# Nanobody substitutions against a bacterial VWA domain-containing protein

The target is a VWA domain-containing protein from bacteria: MRAFGRWLMLALCLFGLTAGGYHAYLGSHPKKVLVILDTSYPMGAVWEQVPAVLASLAGSRYAVFALASDKGRIHGWQASLELGRAVPYAPRNLKDLRQQLQFPELTEASEIYLITNAPPKEISTSTGWKIIHLEQTH

The starting nanobody, numbered sequentially along its chain: QVQLQESGGGLVQAGGSLRLSCAASGTISSLKFMGWYRQAPGKERELVAGIPSRGDIYYADSVKSRFTISRDNAKNTVYLQMNSLKPEDTAVYYCAALTKDGVARMYWGQGTQVTVSS

Every structure and every effect on binding described here is predicted by computation, not measured.

## 1. R105I and Y107I

The starting design is our first parent, and this round changes two residues in its CDR3. Binder R105 forms a salt bridge with target E135 and rests against T137, while binder Y107 has no lasting contact with the target. What happens when both become isoleucine?

The predicted effect is strongly negative, and the variant has no reliable placement on the target. Isoleucine cannot pair with the negative charge of E135, so the missing salt bridge is the natural suspect, although a double substitution cannot establish that.

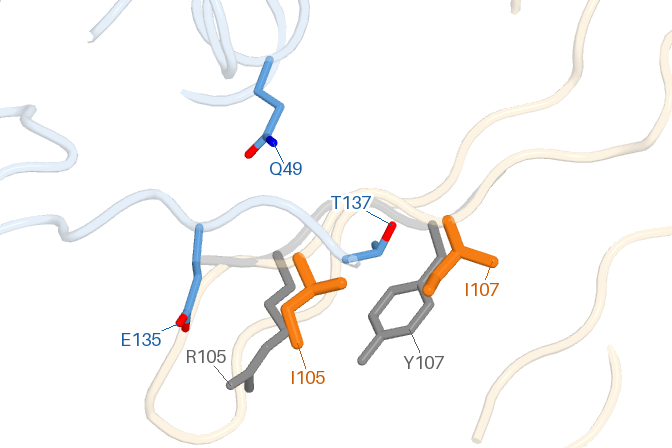
R105I and Y107I beside target Q49, E135 and T137, with old side chains in gray, new ones in orange and target residues in blue. The close-ups each come from a single predicted structure, whose polar contacts are dashed; the text counts only contacts that most of the models share.

## 2. D56Y and L98N

Binder D56, in CDR2, only grazes target A58. Binder L98, in CDR3, lies against V53 on a target helix. How does the nanobody fare with an aromatic ring at the first position and a polar amide at the second?

It scores far below the parent, and its position on the target becomes uncertain. Leucine against valine is a good hydrophobic match, whereas asparagine would bring polar groups to a side chain that cannot hydrogen-bond with them. That is a plausible cost, but the bulky tyrosine may contribute too.

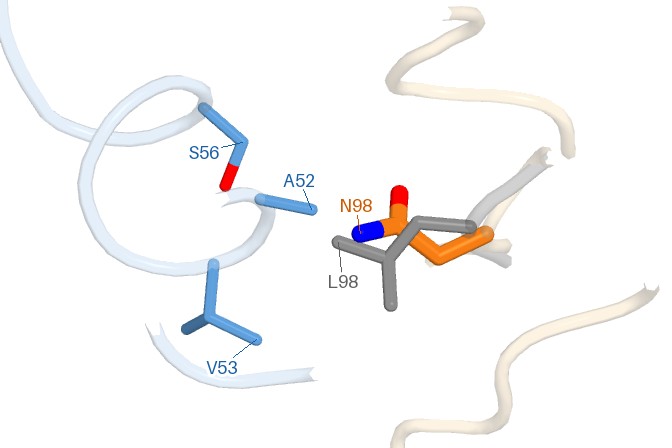
L98N near target A52, V53 and S56.

## 3. F33Y

In CDR1, the ring of binder F33 covers target A52 and A55. Tyrosine keeps that ring and adds a hydroxyl. How much does one oxygen matter?

F33Y is predicted to diminish binding sharply, with no dependable pose remaining. The two alanines present a small nonpolar patch. The hydroxyl may not fit there, or it may be shielded from water without gaining a partner.

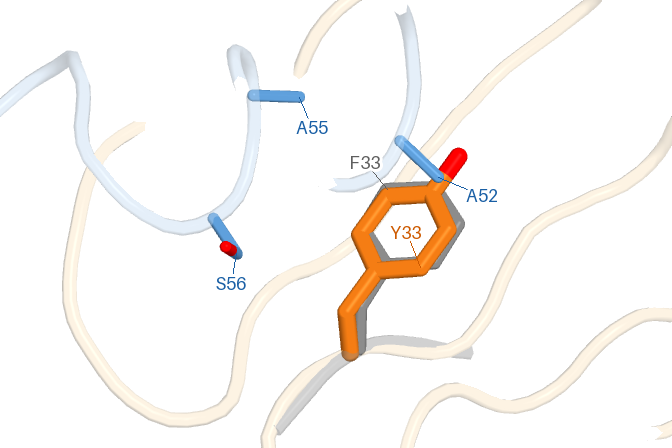
F33Y near target A52, A55 and S56.

## 4. A104P

Binder A104 makes backbone-to-backbone hydrogen bonds with target H133 and E135 and touches L134, so CDR3 runs alongside a target strand. What does proline do in such a place?

This variant comes out far behind in the prediction and finds no convincing docked arrangement. Proline has no backbone NH to donate, and its ring restricts the shape of the chain. Both properties probably interfere with the strand pairing.

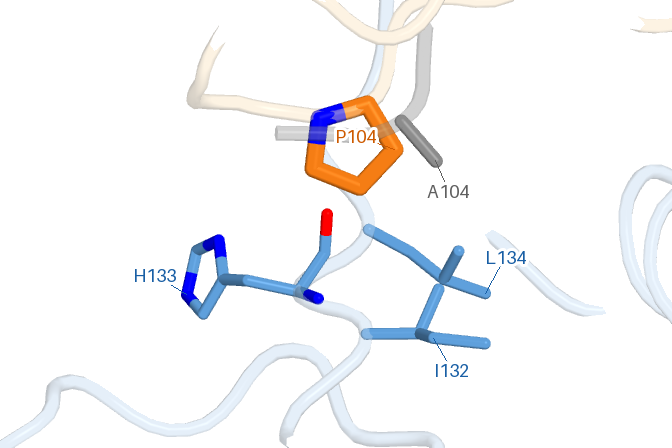
A104P alongside target I132, H133 and L134.

## 5. K32L and P52L

Binder K32, in CDR1, brushes target S56, and binder P52, in CDR2, lightly touches target A55 and S56. What comes of placing a leucine at each of these marginal contacts?

The pair underperforms badly in silico, leaving the complex poorly defined. Such faint contacts do little to explain so large a loss. Removing the proline might alter the shape of CDR2, or the leucines might crowd the helix, but the two substitutions cannot be separated.

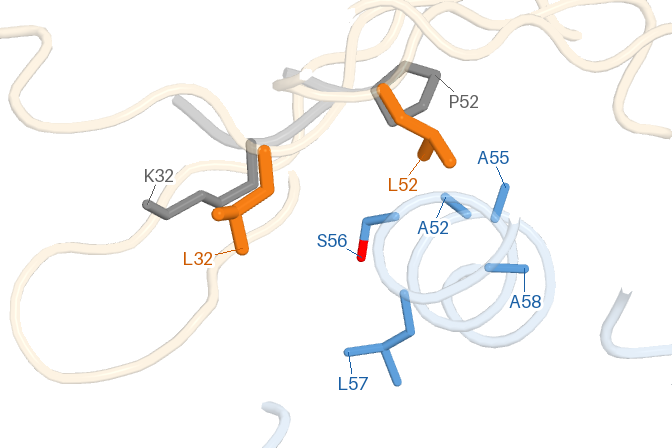
K32L and P52L near target A52, A55, S56, L57 and A58.

## 6. G55S and Y107Q

Binder G55, in CDR2, skims target A58, G59 and S60, where the helix gives way to a loop. Binder Y107 still has no stable partner on the target. How do serine and glutamine serve in their places?

The predicted effect is large and negative, and no trustworthy pose emerges. Again the contacts offer little explanation. Serine could be awkward in a tight turn, or the ring at 107 could help support CDR3 from within the nanobody.

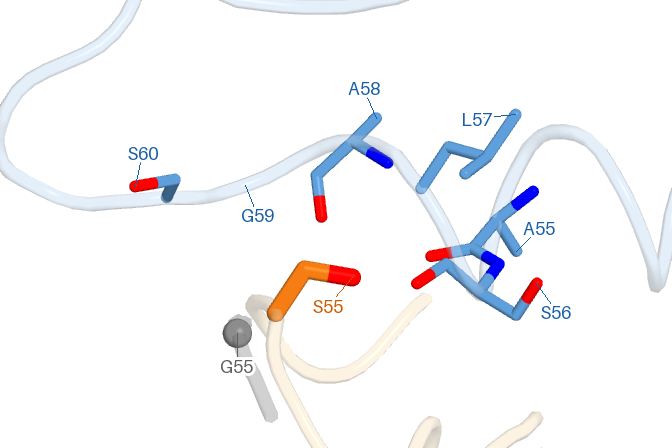
G55S near target residues A55 through S60.

## 7. M106R

Binder M106 lays its side chain against target Q49, and its backbone hydrogen-bonds to T137. Arginine is also long and flexible, but it ends in a positive charge. Are the two interchangeable here?

M106R scores well below the parent, and the model cannot place it with confidence. Arginine could in principle make the same backbone bond, so the side chain is the likelier cause. Its large charged tip may suit this space less well than the slender, neutral methionine.

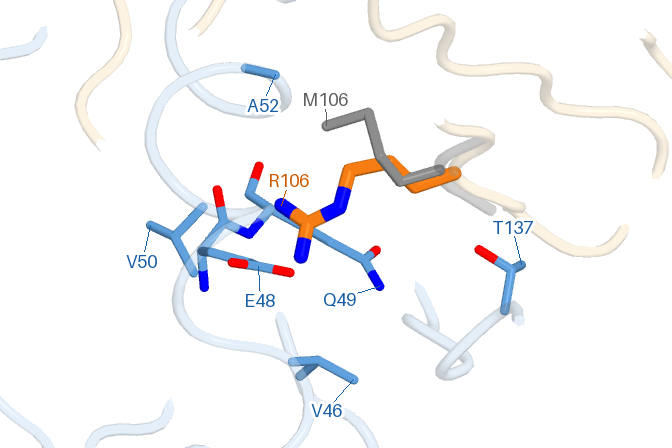
M106R near target E48, Q49, A52 and T137.

## 8. Y107F

This substitution removes the hydroxyl from binder Y107, which makes no persistent target contact, and keeps the ring. Does the prediction notice the difference?

The variant scores about level with the parent, so the starting design stays in place. F107 just reaches target T137, and the hydroxyl appears dispensable. Rounds 1 and 6 may reflect a need for the ring, but each also changed another residue.

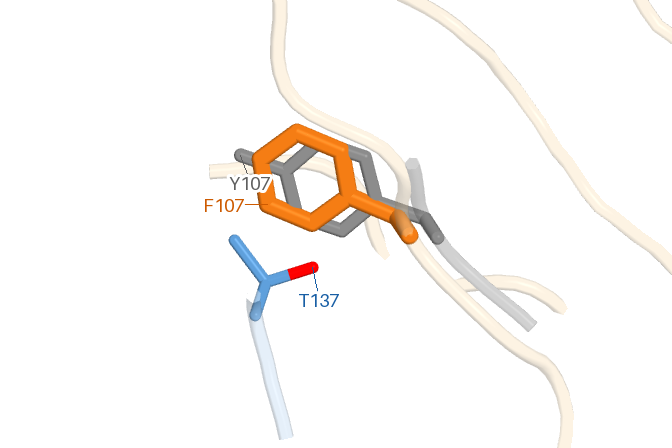
Y107F beside target T137.

## 9. R105Y

We return to binder R105, with its salt bridge to target E135 and its contact with T137, and this time change it alone. Can tyrosine, which offers a broad surface and a hydrogen-bond donor, do the same work?

R105Y is predicted to diminish binding greatly, and the pose is no longer well determined. Neither tyrosine here nor isoleucine in round 1 carries a charge. Together they suggest that the positive charge facing E135 matters.

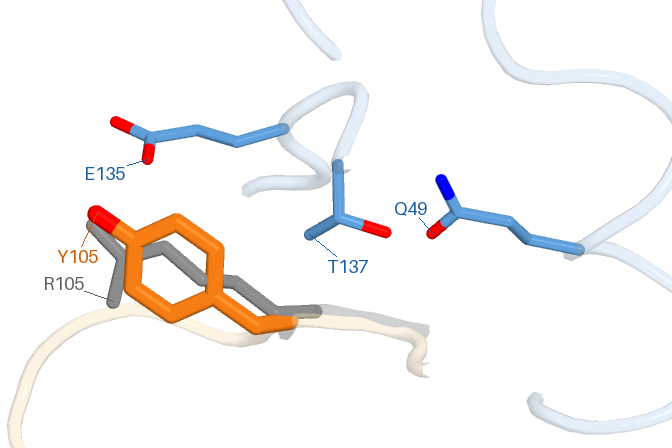
R105Y beside target Q49, E135 and T137.

## 10. F33T

Binder F33, seated on target A52 and A55, now becomes the small, polar threonine. How does that patch of helix respond to a shorter side chain?

The variant falls far behind in the prediction, without a credible binding position. Threonine probably cannot span the two alanines as the ring does. Like tyrosine, it also carries a hydroxyl, so size and polarity both remain possible causes.

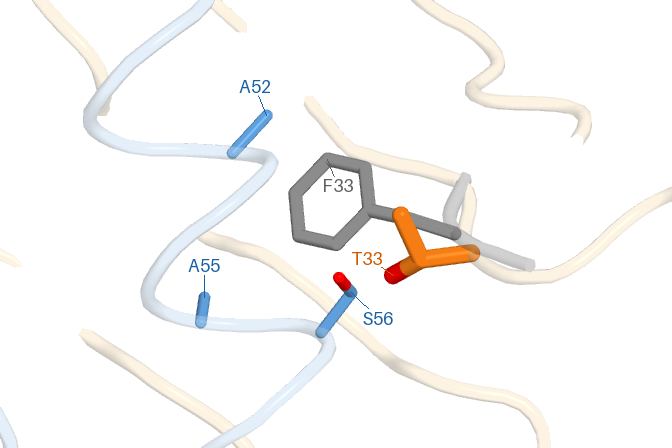
F33T near target A52, A55 and S56.

## 11. L98F

Binder L98 sits against target V53. Phenylalanine is hydrophobic as well, but larger and flatter. What does the extra bulk bring?

L98F underperforms the parent by a wide margin in silico, and its docking is uncertain. Hydrophobicity alone does not seem sufficient, and the rigid ring may be too large for the space beside V53. With round 2, this suggests a site suited to a medium-sized aliphatic residue.

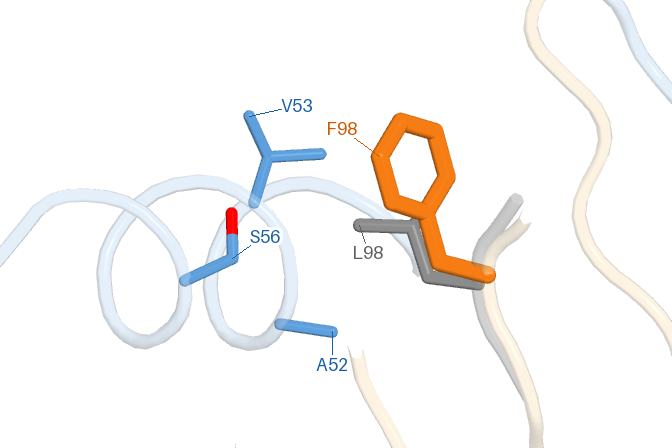
L98F near target A52, V53 and S56.

## 12. D56G and K100S

Binder D56 has only its glancing contact with target A58, while binder K100, in CDR3, leans on target I132. What follows when both charged side chains give way to small neutral residues?

The pair is predicted to boost binding, and it becomes the new parent. Binder G56 lightly touches target G59, and S100 keeps no regular target contact, so the contacts do not account for the gain. Glycine may let CDR2 settle closer to the target loop, or serine may spare the cost of holding a lysine beside hydrophobic I132. Neither substitution can take the credit alone.

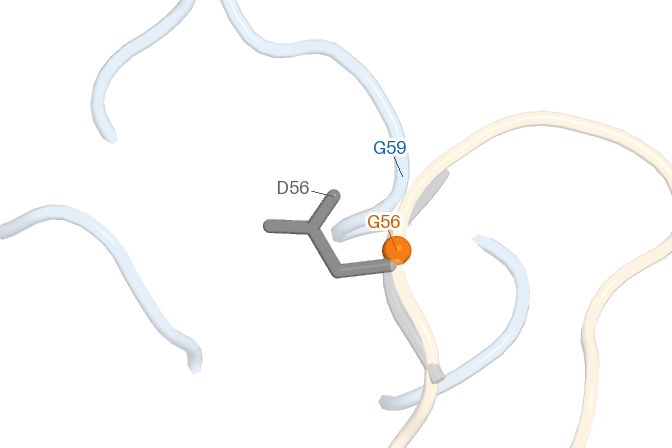
D56G beside target G59.

## 13. F33V

In the parent that now carries G56 and S100, binder F33 still contacts target A52 and A55. Valine is about the size of threonine but wholly nonpolar. Is that enough for this position?

The predicted effect is heavily negative, with no secure placement on the target. Since valine has no hydroxyl, polarity cannot be the whole explanation at position 33. The three replacements together point to a need for the size and shape of a plain phenyl ring.

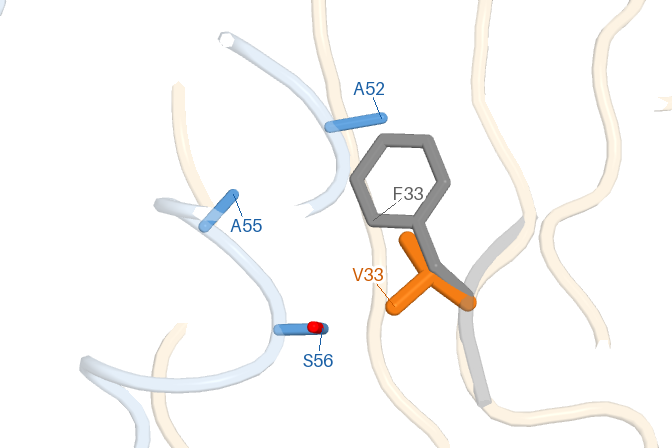
F33V near target A52, A55 and S56.

## 14. M106W

Binder M106 rests on target Q49 in this parent too. Tryptophan offers a large surface without the charge of arginine. How does it compare with methionine?

It scores far below the parent, and the predicted complex loses definition. Arginine and tryptophan differ in charge, but both are larger than methionine. Limited room near Q49 would explain both results.

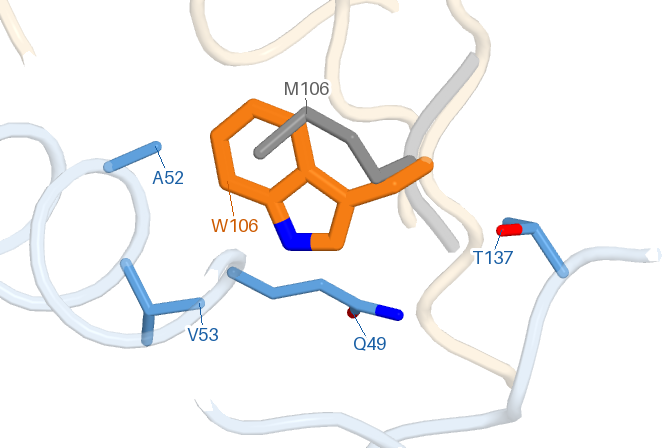
M106W near target Q49, A52, V53 and T137.

## 15. G56D and V103L

Binder G56, in slight contact with target G59, reverts to aspartate. At the same time binder V103, which lies against target E135, becomes leucine. Where does this combination land?

It comes out a long way behind in the prediction, and no clear pose is found. The starting design docked with D56, which casts some suspicion on V103L: valine branches close to the backbone and favors an extended strand more than leucine does. The reversion may also undo part of the gain from round 12, so the cause stays open.

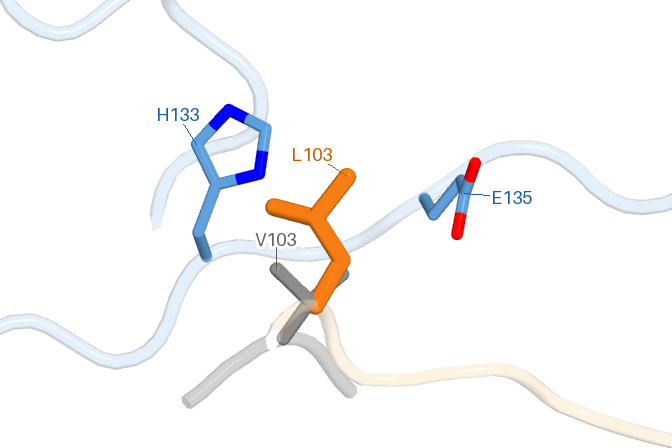
V103L beside target H133 and E135.

## 16. A104V

Binder A104 still pairs through its backbone with target H133 and E135 and touches L134. What happens when its methyl group grows into the branched side chain of valine?

A104V outperforms the parent by a large margin in silico and is carried forward as the new parent. V104 keeps both backbone bonds and the contact with L134. Unlike proline, valine retains its NH and is well suited to strands, and it probably fills the space beside L134 more fully than alanine.

The rest of the interface shifts as well. Binder Y37 gains a contact with target A52, binder P52 with target S56, and binder Y58 with target A55. Binder F33 loses its contact with target A55, and binder R45 loses a salt bridge with target E48. Some of the benefit may therefore come from a reseating of the whole nanobody.

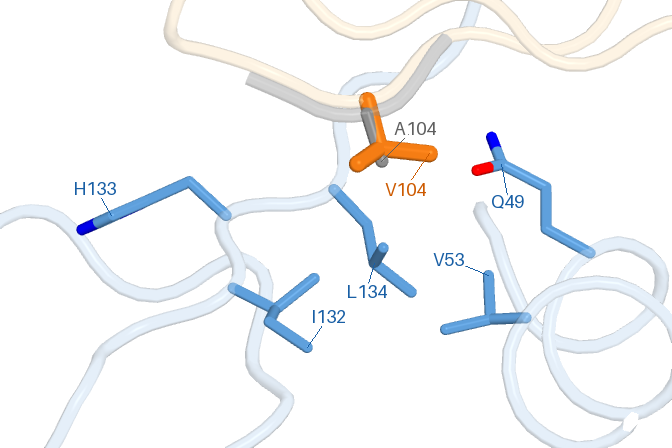
A104V among target Q49, V53, I132, H133 and L134.

## 17. S53A

Binder S53, in CDR2, has no sustained contact with the target. What does removing its hydroxyl change?

The predicted effect is neutral, and the parent is retained. A53 also stays clear of the target, which suggests that the hydroxyl contributes little to the interface.

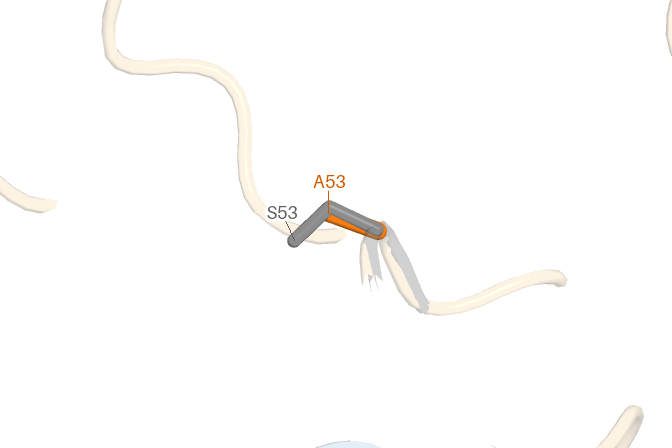
S53A, with no target residue close enough to be drawn.

## 18. S53A and G55A

Binder S53, away from the interface, again becomes alanine. So does binder G55, which now brushes only target G59. What does a methyl group at position 55 do?

The variant comes out roughly even in the prediction, and neither substitution is kept. Binder A53 makes no lasting contact, while binder A55 grazes target A55, S56, A58 and G59. These light touches apparently add little. Glycine is thus not essential at 55 in this parent, so the loss in round 6 cannot simply be put down to its removal.

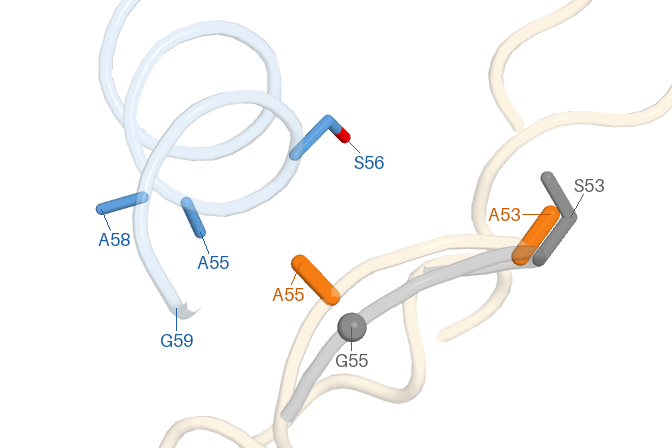
G55A and S53A, shown with target A55, S56, A58 and G59.

## What the predictions favor

The best design overall is the one from round 16, which carries D56G, K100S and A104V. It scores far above the starting design and has a confidently modelled interface.

Its sequence is: QVQLQESGGGLVQAGGSLRLSCAASGTISSLKFMGWYRQAPGKERELVAGIPSRGGIYYADSVKSRFTISRDNAKNTVYLQMNSLKPEDTAVYYCAALTSDGVVRMYWGQGTQVTVSS

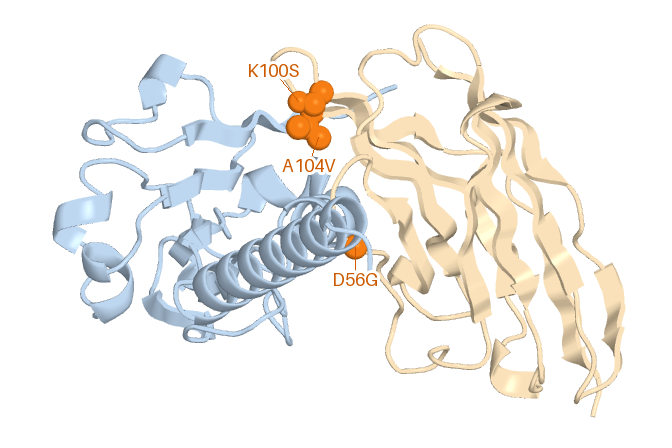
The whole final complex, with the target in pale blue, the binder in pale orange and the side chains that differ from the start as orange spheres.

Along the target strand, the predictions favor a CDR3 that pairs through its backbone with H133 and E135. Valine is the best residue tried at binder position 104, beside target L134. Binder R105 supplies a positive charge for target E135, and binder V103 rests on that same glutamate. Slender M106 fits against target Q49 and bonds through its backbone to T137, near which either tyrosine or phenylalanine appears acceptable at binder position 107.

On the target helix, they favor nonpolar side chains of closely matched size: binder F33 on target A52, and binder L98 on target A52 and V53. Framework residues Y37, L47 and W108 complete this face around target E48, P51 and A52, though none was varied. In CDR2, P52 and Y58 meet target S56 and A55, and G56 forms a backbone hydrogen bond with target G59 in the final model. Small neutral residues at binder positions 56 and 100 are favored as a pair, while alanine at 53 and 55 makes little difference.

The predictions argue against proline at binder position 104, loss of the charge at 105, larger side chains at 98 or 106, and either a hydroxyl or a smaller side chain at 33.